Student: The target is a Rap1a/Tai family immunity protein from Mesorhizobium sp. AR07: MKRNLIGPAALLMSALFAHQANAADAIENVQSLLGACKAGYGTFGNGYCLGYVGGFADAMVDNELAAKQAGLGRLGVICVSDPSPTYGAYVQAFVNWAQAHPANWQESKSNGVLEGLSQTWPCP

The starting nanobody, numbered sequentially like the target, is: QVQLVESGGGSVQAGGSLRLSCAASGNTSSILIMGWFRQAPGKEREGVAALLVSSGNAYYADSVKGRFTVSLDNAKNTVYLQMNSLKPEDTALYYCAAIPKGSVGLALLPAAYAYWGQGTQVTVSA

Where do they meet?

Tutor: The target offers helical residues, including Asn63, Asn111, Leu114 and Glu115, and loop residues, including Leu75, Val77, Glu107 and Cys123. All structures and binding effects here are computed, with no experimental measurement behind them.

Student: With that nanobody as the template, the best design so far, what does p.Tyr59Trp + p.Val104Phe do?

Tutor: Predicted affinity falls sharply. In the template, CDR2's Tyr59 rests against target Val77 and Cys123 and hydrogen-bonds to the Val77 backbone, while CDR3's Val104 grazes target Met60 and Leu114. The variant has no reliable placement. Either larger ring might crowd the interface.

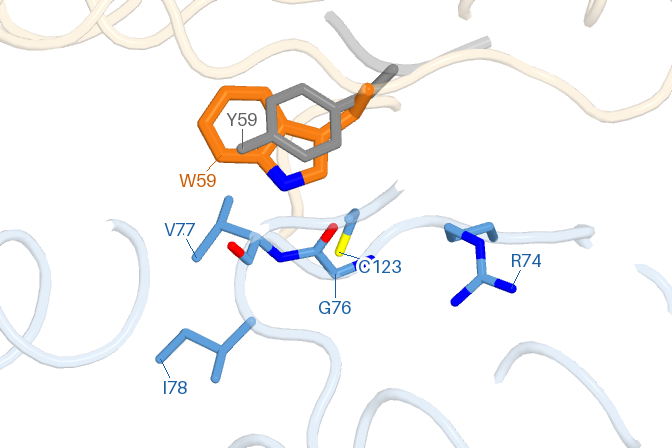
The p.Tyr59Trp site near target Val77 and Cys123, with the old side chain gray, the new one orange and target residues blue. Throughout, dashed lines are the polar contacts of just the one model drawn; the discussion ignores those that don't recur across predictions.

Student: And p.Tyr59Phe alone?

Tutor: It underperforms badly in silico, and its binding mode is uncertain. Phenylalanine keeps the ring but lacks the hydroxyl, so this template may depend on the hydrogen bond to target Val77.

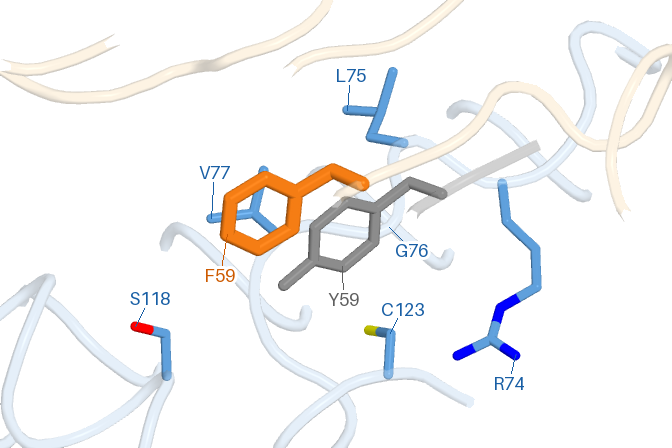
The p.Tyr59Phe site near target Val77 and Cys123.

Student: What about p.Tyr59Phe + p.Ala107Leu?

Tutor: Predicted affinity drops steeply, again without a dependable complex. CDR3's Ala107 normally makes a backbone-to-backbone hydrogen bond with target Leu75. Phe59 alone is already this damaging, so the round says little about leucine.

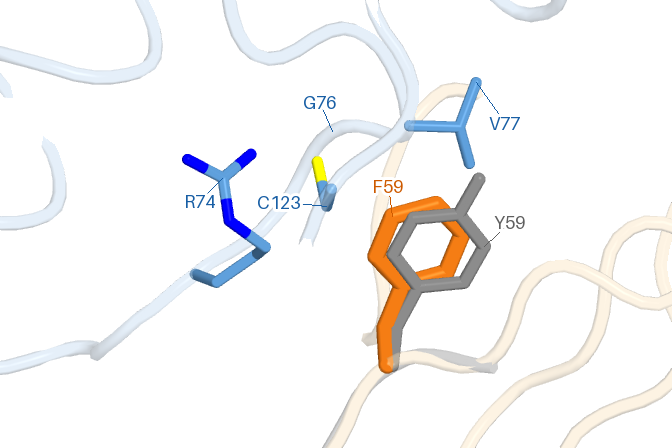
The p.Tyr59Phe site, overlaid on the earlier pose, near target Val77 and Cys123.

Student: How does p.Asn57His + p.Leu109Met fare?

Tutor: It underperforms by a wide margin in silico. CDR2's Asn57 brushes target Ser118 and Pro122, and CDR3's Leu109 leans on target Leu75. With both side chains reshaped and no trustworthy structure, neither replacement can be singled out.

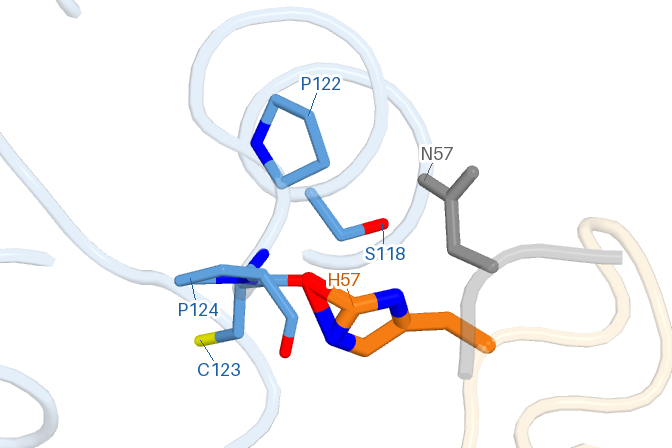
The p.Asn57His site near target Ser118 and Pro122.

Student: What happens with p.Tyr59Phe + p.Leu106Tyr?

Tutor: Predicted affinity rises, and this becomes the template. Phe59 gives up the hydrogen bond but stays against target Val77 and Cys123. In CDR3, Leu106 only skimmed target Leu75, whereas Tyr106 packs against it and hydrogen-bonds to target Asn63. Since Phe59 alone does poorly, Tyr106 makes the difference, probably by providing a new anchor that is both hydrophobic and polar.

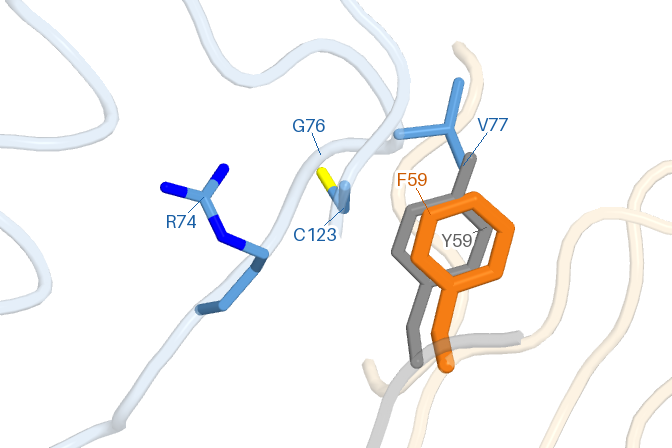
The p.Tyr59Phe site near target Val77 and Cys123.

Student: From there, what about p.Leu52Tyr + p.Gly102Leu?

Tutor: The pair brings a large fall in predicted affinity and no credible complex. CDR2's Leu52 lightly touches target Leu114, Glu115 and Ser118, while CDR3's Gly102 lies by target Ser108, Ser110 and Asn111. Light contact need not mean spare room, and either added bulk could obstruct docking.

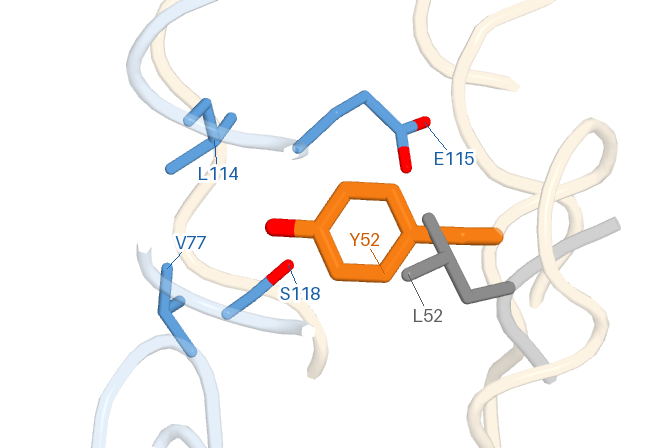
The p.Leu52Tyr site near target Val77, Leu114, Glu115 and Ser118.

Student: And p.Ala58Thr + p.Ile99Glu?

Tutor: That outperforms the template in silico and takes its place. Neither position, in CDR2 and CDR3 respectively, consistently touches the target before or after. Elsewhere, binder Leu52 settles against target Val77, and the backbone of binder Gly102 gains a hydrogen bond to target Asn111. An indirect effect on loop shape is plausible, though the credit cannot be divided.

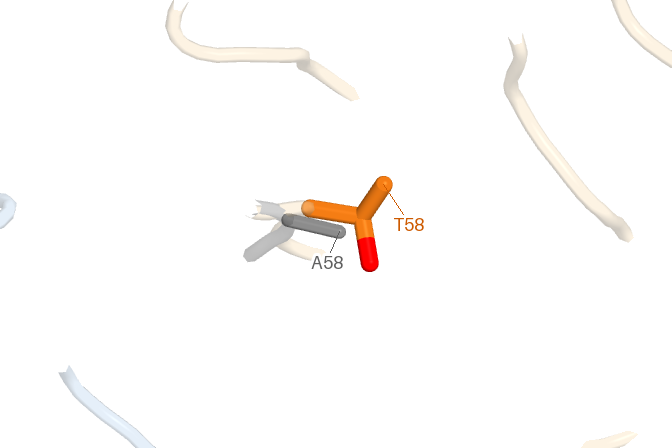
The p.Ala58Thr site, with no target residue close enough to be drawn.

Student: What does p.Ala107Leu do by itself?

Tutor: Predicted affinity falls heavily, and the nanobody's position becomes uncertain. Leucine has the same backbone groups that let Ala107 bond to target Leu75, so I infer that its larger side chain hinders the close approach of the two backbones.

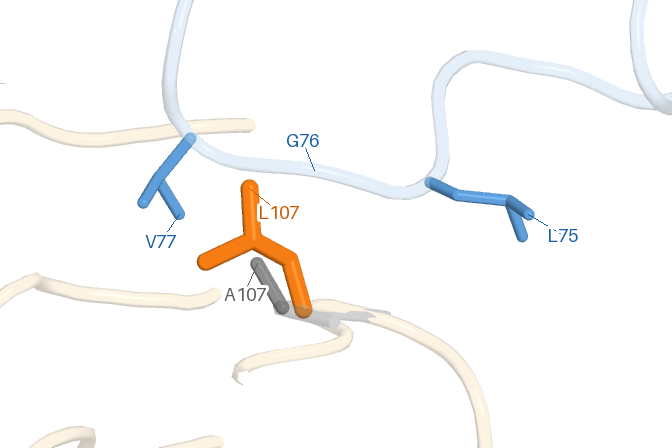
The p.Ala107Leu site, overlaid on the earlier pose, near target Leu75, Gly76 and Val77.

Student: How about p.Leu108Phe?

Tutor: It underperforms in silico. CDR3's Leu108 has no persistent contact in this template, while Phe108 lies against target Arg74 and Leu75 and forms a backbone hydrogen bond with Leu75. However, the nanobody shifts. Binder Leu32 gains contact with target Asn111, and binder Leu52 and Ser55 with target Glu115. Meanwhile, binder Leu52, Phe59 and Lys101 lose their packing against target Val77, Cys123 and Asn111, respectively. The new contacts apparently do not repay those losses.

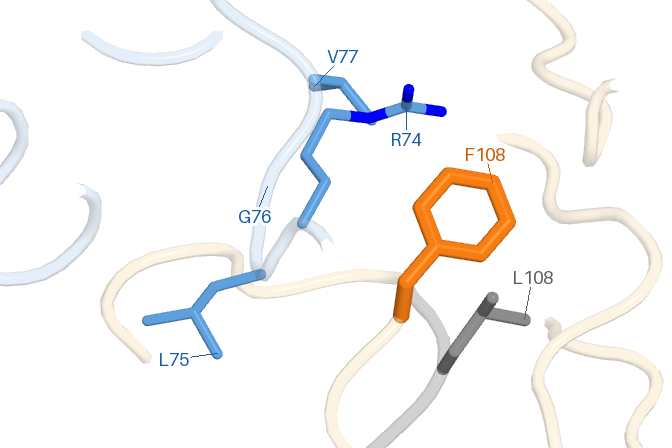
The p.Leu108Phe site near target Arg74 and Leu75.

Student: What about reverting with p.Tyr106Leu?

Tutor: Predicted affinity falls. Leucine still contacts target Leu75, but its side chain cannot hydrogen-bond to target Asn63, and the bond from binder Gly102 to target Asn111 also disappears. This suggests that tyrosine's hydroxyl helps hold CDR3 in place.

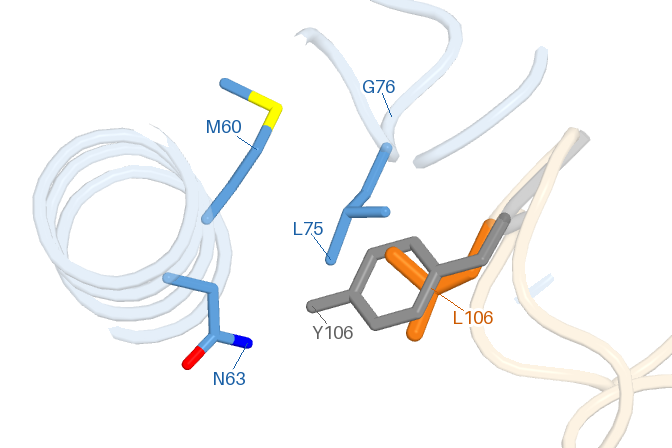
The p.Tyr106Leu site near target Asn63 and Leu75.

Student: And p.Leu109Thr?

Tutor: This replacement outperforms in silico and is carried into the template. Leu109 no longer has a lasting target contact, and Thr109 only brushes target Leu75. A smaller, more polar residue may suit the interface edge, but the contacts do not explain the gain.

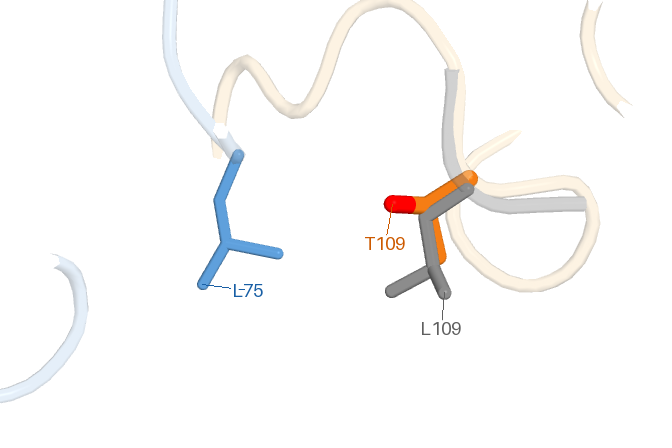
The p.Leu109Thr site near target Leu75.

Student: What does p.Lys101Arg do?

Tutor: Predicted affinity plunges. CDR3's Lys101 lies along target Glu107 and Asn111, forming a salt bridge with Glu107, while the arginine variant yields no convincing arrangement. The positive charge is conserved, so arginine's longer reach and broad, flat tip may be the problem.

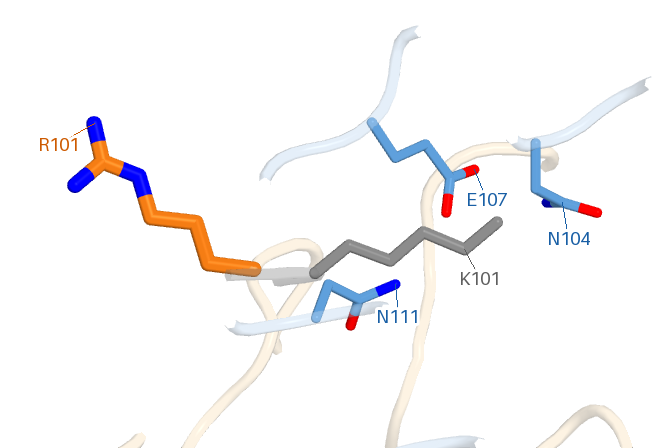
The p.Lys101Arg site, overlaid on the earlier pose, near target Glu107 and Asn111.

Student: How does p.Phe59Tyr + p.Ala107Ile compare?

Tutor: It badly underperforms in silico, with no reliable placement. Tyr59 restores a ring that originally fitted against target Val77 and Cys123, while Ile107 adds branching at the backbone bond to target Leu75. Given leucine's result there, I suspect isoleucine, but this round does not isolate it.

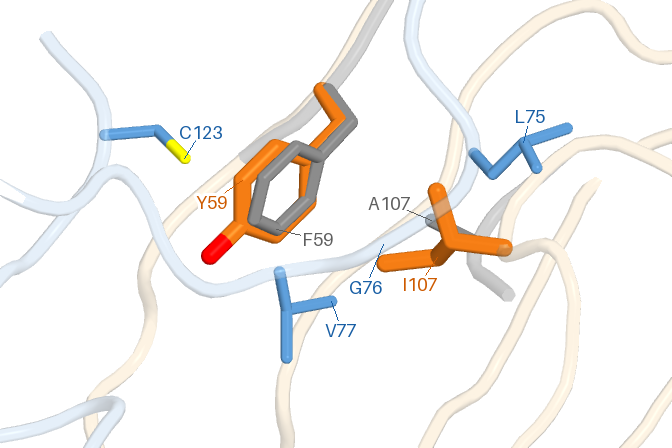
The p.Phe59Tyr + p.Ala107Ile sites, overlaid on the earlier pose, near target Leu75, Val77 and Cys123.

Student: What about p.Leu32Arg + p.Phe59His?

Tutor: Predicted affinity falls a long way. In CDR1, Arg32 keeps leucine's contact with target Leu114 and adds packing and a hydrogen bond with target Asn111. His59 stays on target Val77 and Cys123, and also touches and hydrogen-bonds to target Arg74. Yet binder Lys101 loses its packing against target Glu107, and binder Gly102 its bond to Asn111. The polar newcomers may unsettle CDR3 or be costly to bury, though their effects cannot be separated.

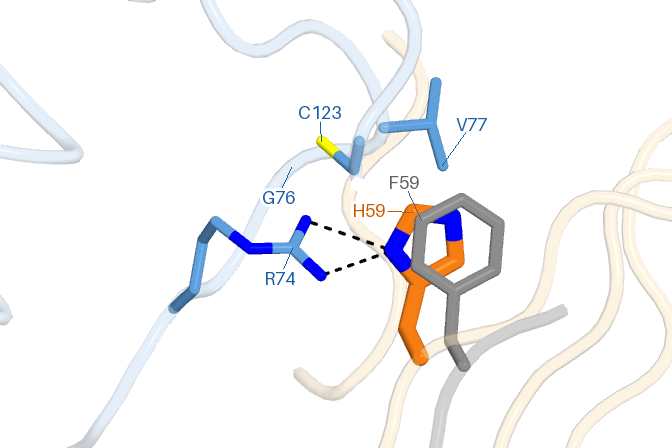
The p.Phe59His site near target Arg74, Val77 and Cys123.

Student: And p.Ser54Thr + p.Leu108Val?

Tutor: The variant underperforms severely in silico. CDR2's Thr54 preserves serine's hydrogen bond to target Glu115. Where Leu108 grazed target Leu75, Val108 meets target Asn63 and Glu64, and the nanobody docks differently. Both replacements add branching next to the backbone, and either might drive that rearrangement.

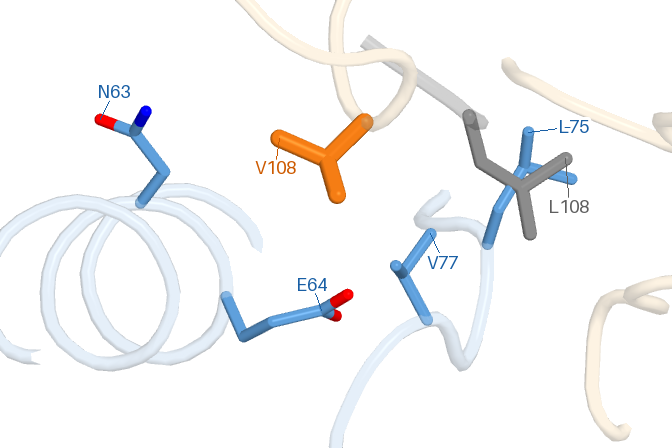
The p.Leu108Val site, with the old binder overlaid on the new pose, near target Asn63, Glu64 and Leu75.

Student: Which design is best overall?

Tutor: The one carrying p.Ala58Thr + p.Tyr59Phe + p.Ile99Glu + p.Leu106Tyr + p.Leu109Thr. It far outperforms the start in silico, with a confidently modelled interface.

Its sequence is: QVQLVESGGGSVQAGGSLRLSCAASGNTSSILIMGWFRQAPGKEREGVAALLVSSGNTFYADSVKGRFTVSLDNAKNTVYLQMNSLKPEDTALYYCAAEPKGSVGYALTPAAYAYWGQGTQVTVSA

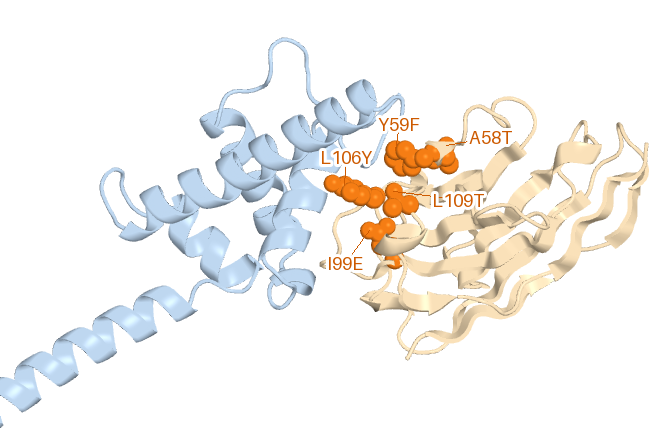
The whole final complex, with the target pale blue, the binder pale orange and side chains that differ from the start as orange spheres.

Student: So what does this target want from a binder?

Tutor: The predictions favor hydrophobic cover with well-placed polar anchors. On the binder, Leu32 covers target Leu114, Leu52 meets Val77, and Phe59 spans Val77 and Cys123, though Phe59 is favored only alongside Tyr106. That tyrosine offers a ring to target Leu75 and a hydroxyl to Asn63. Binder Lys101 pairs with target Glu107, and binder Ser54 with Glu115.

They also favor small CDR3 residues where the backbone does the bonding: Gly102, Gly105 and Ala107 bond to target Asn111, Val77 and Leu75, respectively. Thr109 suits the edge, and Thr58 with Glu99 seems to help indirectly. Avoid bulk at binder position 107, arginine at 101, phenylalanine at 108, and new contacts that come at the expense of established ones.